Nanobody substitutions against Mytilus coactosin-like protein

The target is coactosin-like protein from Mytilus, possibly a single domain of it.

Target sequence: MEFTGFRKIAILDDQEAVTIAYKDVRDDHTDTKWLLLKYSAENKIVLHWTGSDCGKFFAKFTDKVRLFAFIRLDFEEKGPETIKRTKFVLLSWIGQDVANEKRQRVHGDRECIKSVIKDYDCELCLYEETGIDEKLILQKVEEAETK

Starting nanobody, numbered sequentially: DVQLVESGGGLVQAGGSLRLSCAASGFAISDLGSYWGRQAPGKGREWVSGIGRSASNTAYASSVKGRFTISRDNAKNTLYLQMNNLKPEDTALYYCVKSYIKESDDDERGGYYDYWGQGTQVTVSS

Computed backbone of the complex, before any changes:
Amino acid sequence: MEFTGFRKIAILDDQEAVTIAYKDVRDDHTDTKWLLLKYSAENKIVLHWTGSDCGKFFAKFTDKVRLFAFIRLDFEEKGPETIKRTKFVLLSWIGQDVANEKRQRVHGDRECIKSVIKDYDCELCLYEETGIDEKLILQKVEEAETK
Amino acid sequence: DVQLVESGGGLVQAGGSLRLSCAASGFAISDLGSYWGRQAPGKGREWVSGIGRSASNTAYASSVKGRFTISRDNAKNTLYLQMNNLKPEDTALYYCVKSYIKESDDDERGGYYDYWGQGTQVTVSS
Repeated sequence: MEFTGFRKIAILDDQEAVTIAYKDVRDDHTDTKWLLLKYSAENKIVLHWTGSDCGKFFAKFTDKVRLFAFIRLDFEEKGPETIKRTKFVLLSWIGQDVANEKRQRVHGDRECIKSVIKDYDCELCLYEETGIDEKLILQKVEEAETK
Repeated sequence: DVQLVESGGGLVQAGGSLRLSCAASGFAISDLGSYWGRQAPGKGREWVSGIGRSASNTAYASSVKGRFTISRDNAKNTLYLQMNNLKPEDTALYYCVKSYIKESDDDERGGYYDYWGQGTQVTVSS
């Protein structure tokens, strides 16, 4: 255990399961489009959900939860010919009603996820949003790319 | 009804090989992830190997990497674990584990869950 001050850092309790889900999201030959991770204890983060339906995905981001997600986005670039692109996004969500002590944990704790989820195009941190939908995600991804 | 029936365990000398099978019924083995876990006497459960929706999406515990190979046959709805170069420390009760998504109106009660089989004993003599 590496000492980083006077508190423990969260661990990813099911790294192998998360690795498998991550590979499925990246794989063009599966219909898995997203995975969700949640806190299962003060110092543990676990795989919570995987799926392909975007409505079910967005509905899980409520004001009272902390979630992490890895998402496959498919979209088109405008031009003389339509070009289809895929982007992978690592997302951290803190609901507005989450207590300050739990809110403060997310910044440090999310690093354990990056030991497994290593390849993504964009990292988004949504800490002040009241909701999430496809439009918001696409807007945030576009903003990150135009800077 | 979901059922997982493990087979292929037994007694083998160190350096030997065994192939474990897990016949699944009530769901498709290729739907979500499938895994092998094990529990040695006096120890906690250890995750051994997993396979995703794509058969090429595999992972292994460091203790078995290079010696064990996970695979599946979708037509037979069966998960496999090929165990080569077995060591006494591989002695354990081996479990087939199937992931599923439990739907619920309450998201805290729904989501990702694991169903564990009964297990098959592997004993490696020195």

All structures are models, and every effect on binding is a computed judgment of the interface rather than a measurement.

Step 1. S56R with D105G is predicted to improve binding over the starting design. In CDR2, S56 only grazes the target's D27, whereas R56 forms a salt bridge with it and rests against H29. Position 105 in CDR3 makes no steady contact either way. The new charge pair is the likelier cause, though it is not tested alone. This design becomes the reference.

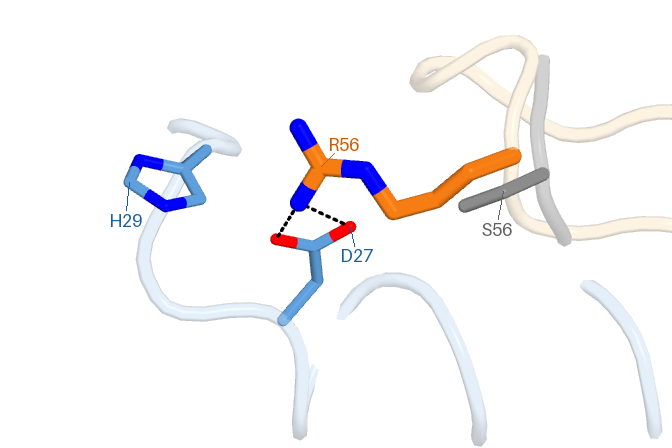
S56R beside target D27 and H29, with the old side chain gray, the new one orange and target residues blue. Here and below, any dashes link polar atoms that lie close in one sampled model; the text goes by what most predictions agree on, which may be fewer bonds.

Step 2. T58P with D107N is strongly disfavored by the calculation. In the reference, the T58 backbone hydrogen-bonds to the target's K23, while D107 forms a salt bridge with target K60 and a backbone hydrogen bond to H48. The variant cannot be placed reliably. Proline constrains the backbone and asparagine removes the charge, so either could be responsible.

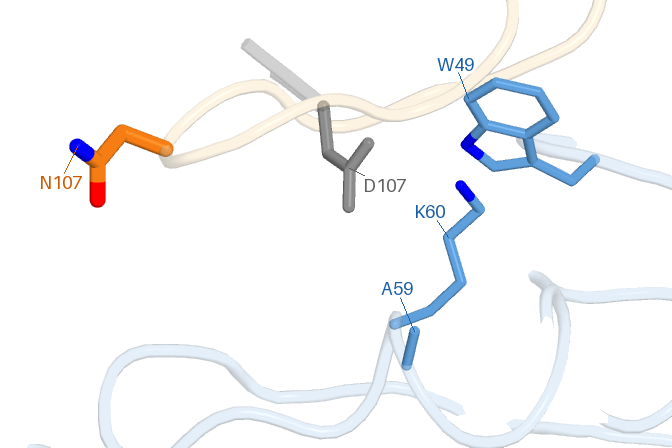
D107N overlaid on the reference pose, with target W49, A59 and K60.

Step 3. G52D with D107Y is far inferior by the score, and no dependable pose emerges. G52 in CDR2 lies close to the target's I20 and D24, where aspartate could bring both crowding and repulsion. Tyrosine at 107 cannot supply the charge that pairs with target K60.

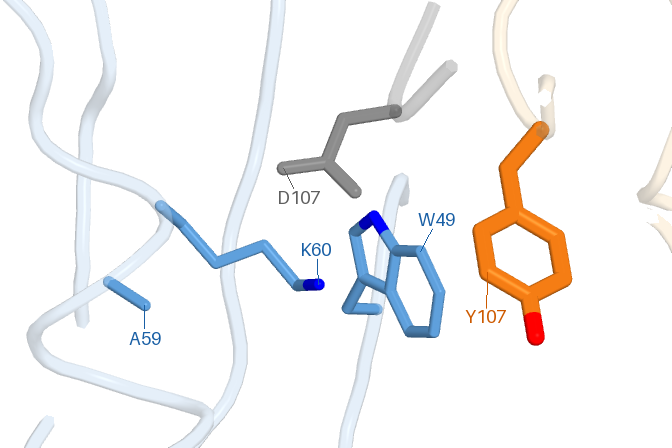
D107Y superimposed on the reference pose, with target W49, A59 and K60.

Step 4. S54K with E108Y is predicted to impair binding severely. The reference's S54 hydrogen-bonds to target D27 and, through its backbone, to D24; E108 only brushes target K38. Lysine might seem suited to those aspartates, but the variant has no reliable pose to explain the result. Added bulk at either position is a possibility.

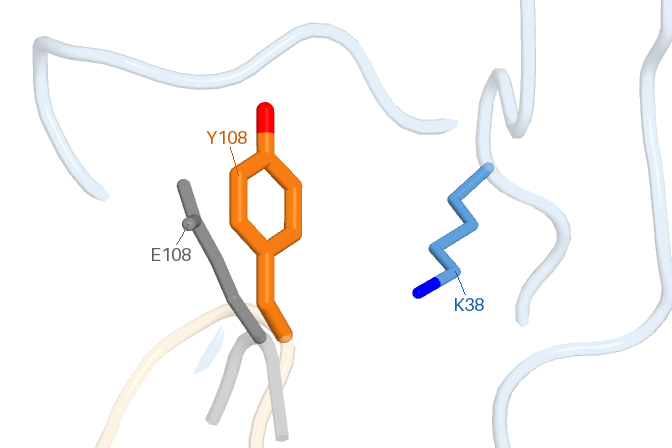
E108Y overlaid on the reference pose, near target K38.

Step 5. The calculation favors L32R, R53Q and E108D together. In CDR1, R32 packs against and hydrogen-bonds to the target's T50, which leucine scarcely reached. Q53 retains the arginine's hydrogen bonds to target D24 and T32, adds others to D31 and the T32 backbone, and lies against T30. D108 stays peripheral, and R56 loses its contact with target H29. The richer polar network plausibly explains the gain, though credit cannot be divided. All three substitutions enter the reference.

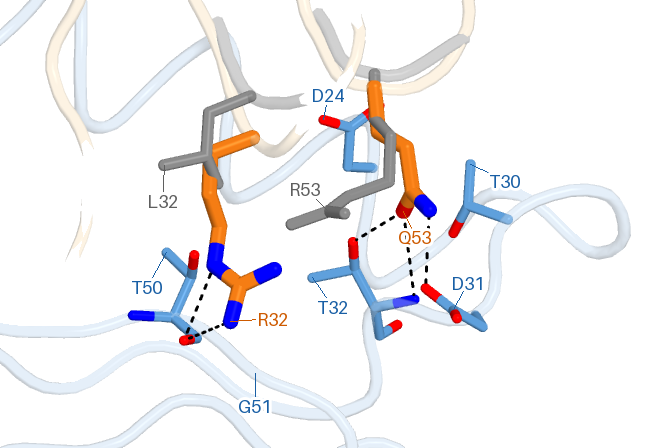
R53Q and L32R among target D24, T30, D31, T32, T50 and G51.

Step 6. G52R with N57W scores far below the reference and yields no trustworthy pose. N57 ordinarily lies against the target's K23 and hydrogen-bonds to its backbone and to D24 and D27. Tryptophan is unlikely to reproduce that network, and arginine may not fit the space that G52 leaves.

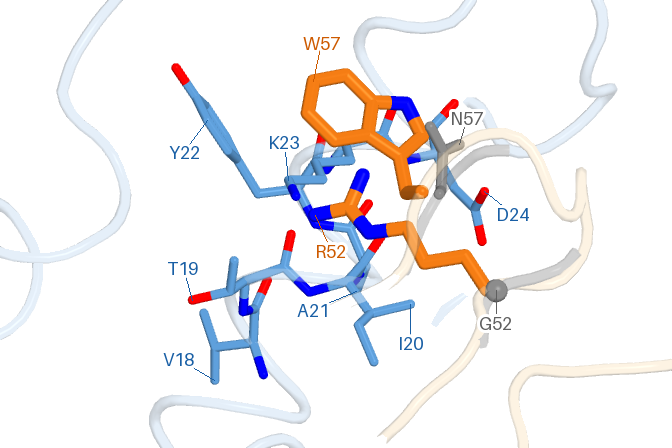
N57W and G52R laid onto the reference pose, with target V18 through D24.

Step 7. Q53E alone is predicted to improve binding. Glutamate keeps the contacts with target D24, T30 and T32, and now packs against D31 and hydrogen-bonds to its backbone instead of its side chain. It also brings negative charge close to D24 and D31. A carboxylate is a good acceptor for backbone NH groups, which may outweigh the repulsion. E53 is carried forward.

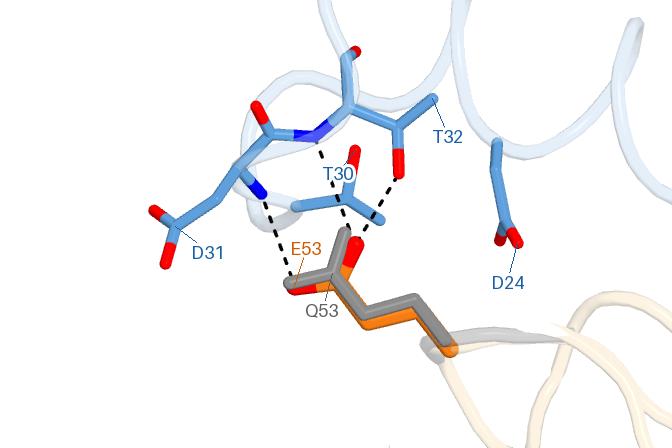
Q53E with target D24, T30, D31 and T32.

Step 8. S54A with Y112M is superior by the score. A54 gives up the hydrogen bond to target D27 but keeps the backbone bond to D24. In CDR3, M112 preserves the tyrosine's packing on target L47 and H48 and its main-chain hydrogen bond with H48, and also reaches T50. Flexible methionine may fit this strand better, although its effect is not isolated. The reference takes both.

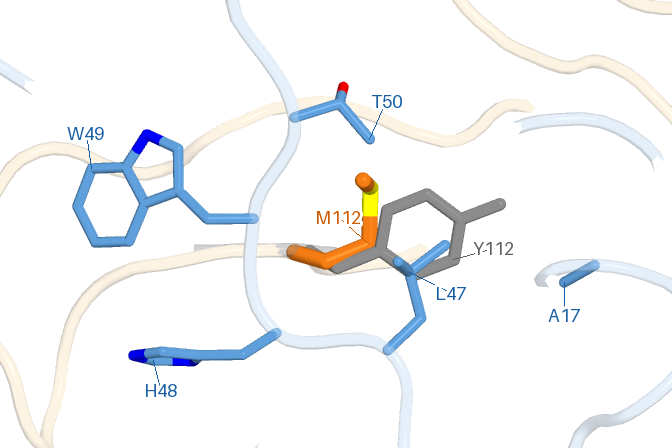
Y112M with target A17, L47, H48, W49 and T50.

Step 9. R56S with M112Y, restoring two starting residues, is predicted to weaken binding greatly. S56 loses the salt bridge to target D27, and Y112 retains only packing on H48. The binder's N57 gains contact with target I20 but lets go of D27, while the T58 bond to target K23 and the D107 bridge to target K60 disappear. This supports keeping R56 and M112 without separating their contributions.

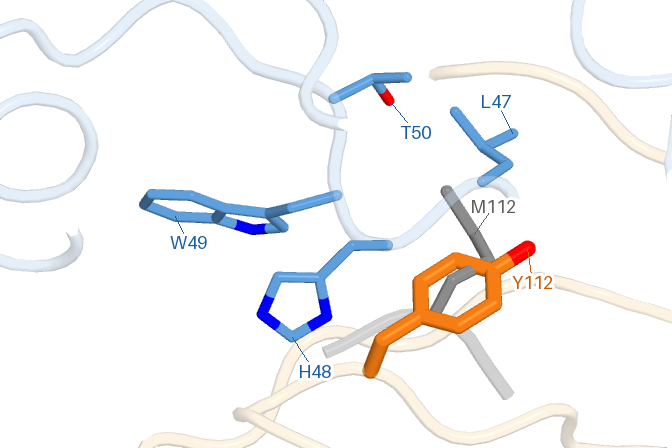
M112Y with target L47, H48, W49 and T50.

Step 10. The calculation strongly disfavors R56L with G110Y. Leucine cannot pair with target D27 and makes no steady contact. Y110 merely skims target W49, gaining little over glycine. The salt bridges from the binder's E103 and D107 to target K56 and K60 are lost, as is the R32 hydrogen bond to target T50, suggesting that CDR3 is displaced.

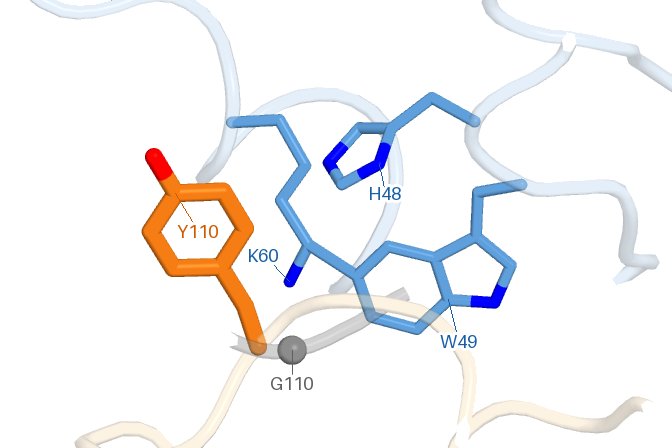
G110Y with target H48, W49 and K60.

Step 11. E53T with I101F ranks far below the reference. Threonine contacts target D24 but misses the T30–T32 loop that the longer arginine, glutamine and glutamate all reach. F101 keeps the packing on target W49 and adds H48, yet D107 loses its bridge to target K60 and M112 leaves target T50. Lost reach in CDR2 and extra bulk in CDR3 could both contribute.

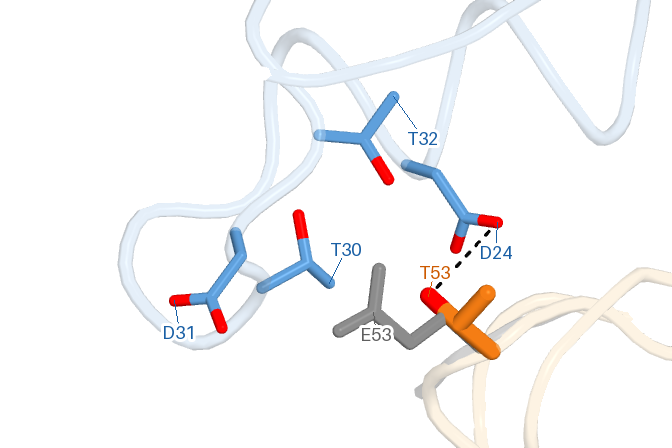
E53T with target D24, T30, D31 and T32.

Step 12. G111D by itself is predicted to impair binding sharply. Glycine here just grazes target H48 and W49, and aspartate only grazes K38 and H48. The losses lie elsewhere: the M112 main-chain bond to target H48, the D107 bridge to K60 and the R32 hydrogen bond to T50. Glycine probably lets CDR3 take the shape these contacts require.

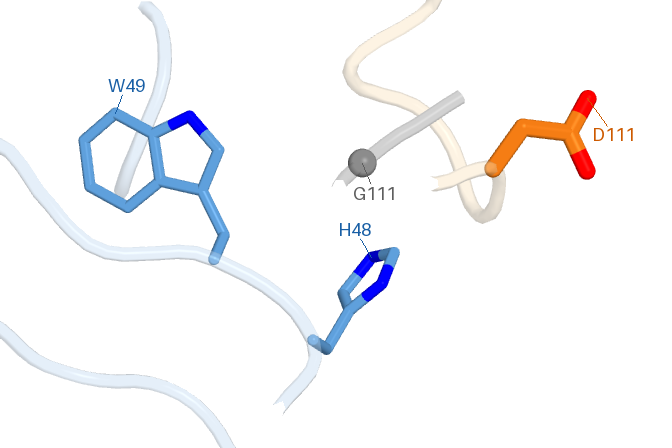
G111D beside target H48 and W49.

Step 13. G52Y with D107E is much inferior by the score. The nanobody adopts a different pose, with Y52 against target A17 and L47 instead of near I20 and D24. E107 keeps the negative charge but leaves target K60, sitting loosely by K38, Y39 and K102. The tyrosine may force this rearrangement, so glutamate cannot be judged separately.

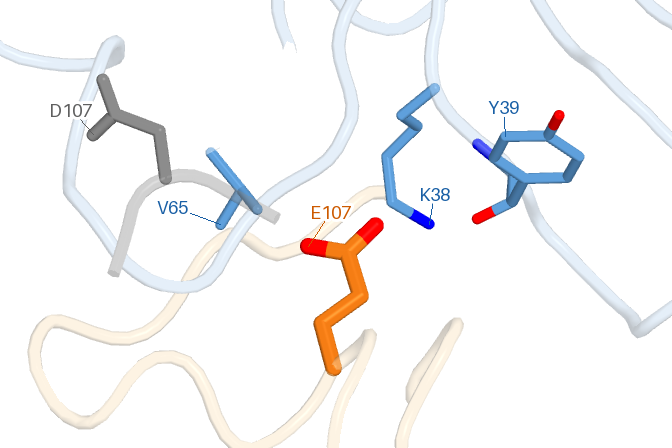
D107E with target K38, Y39 and V65, the reference binder laid onto the variant's pose.

Step 14. G50W alone is heavily disfavored by the calculation, leaving no credible pose. The binder's G50 in CDR2 lies just at the edge of contact with I20 on the target helix. A large indole ring probably has no room there.

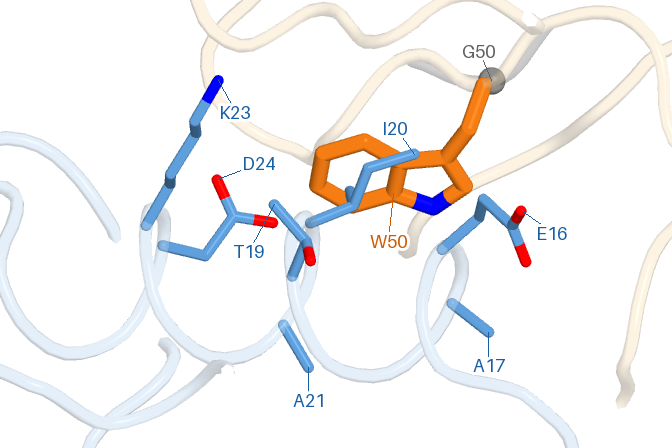
G50W overlaid on the reference pose, with target E16, A17, T19, I20, A21, K23 and D24.

Step 15. N57Y with D107E is predicted to bind much more weakly. Y57 lies against target T19, I20 and K23 but forfeits the hydrogen bonds to D24 and D27. Although R56 regains target H29, E53 loosens its hold on the D31–T32 loop and A54 loses its bond to target D24. E107 again misses target K60, suggesting that charge alone is insufficient there.

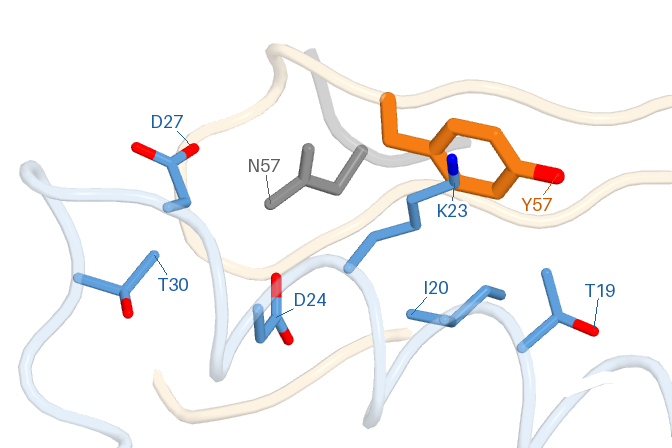
N57Y with target T19, I20, K23, D24, D27 and T30.

Step 16. N57Q with T58Y is far inferior by the score, with no reliable placement. Glutamine keeps the amide, but its extra length may misalign the hydrogen bonds to target D24 and D27. Tyrosine could instead disturb the backbone bond from position 58 to target K23.

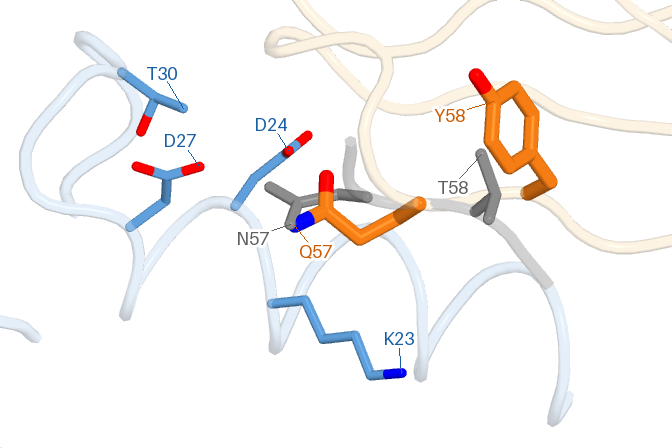
N57Q and T58Y superimposed on the reference pose, with target K23, D24, D27 and T30.

The best design is the reference from step 8, carrying L32R, R53E, S54A, S56R, D105G, E108D and Y112M. It has a confidently modelled interface and is predicted to bind far better than the start.

Final sequence: DVQLVESGGGLVQAGGSLRLSCAASGFAISDRGSYWGRQAPGKGREWVSGIGEAARNTAYASSVKGRFTISRDNAKNTLYLQMNNLKPEDTALYYCVKSYIKESGDDDRGGMYDYWGQGTQVTVSS

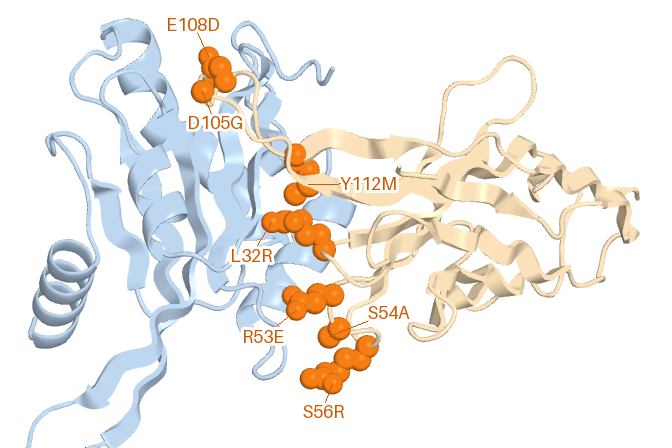
The final complex, with the target pale blue, the binder pale orange and side chains that differ from the start as orange spheres.

The predictions favor a close fit of CDR2 to the target's E16–D24 helix and the following loop. That means a long hydrogen-bonding side chain at binder position 53, preferably glutamate, a small residue at 54, arginine at 56 for target D27, and asparagine at 57 for D24 and D27. The binder's T58 backbone holds target K23, while its W47 and A59 pack against target E16 and I20.

Along the target's L47–T50 strand, the calculation favors hydrogen bonding from binder R32 and nonpolar packing from I101 and M112, with a main-chain bond from 112 to target H48. The acidic E103 and D107 of CDR3 pair with target K56 and K60.

The predictions argue against replacing the binder's glycines at 50 and 111, each costly on its own. Replacing G52, R56, N57, T58, D107 or G110 is also disfavored, though only in combinations. Every design that introduces an aromatic ring scores far lower, so this surface appears to prefer well-placed polar groups and close backbone approach over added bulk.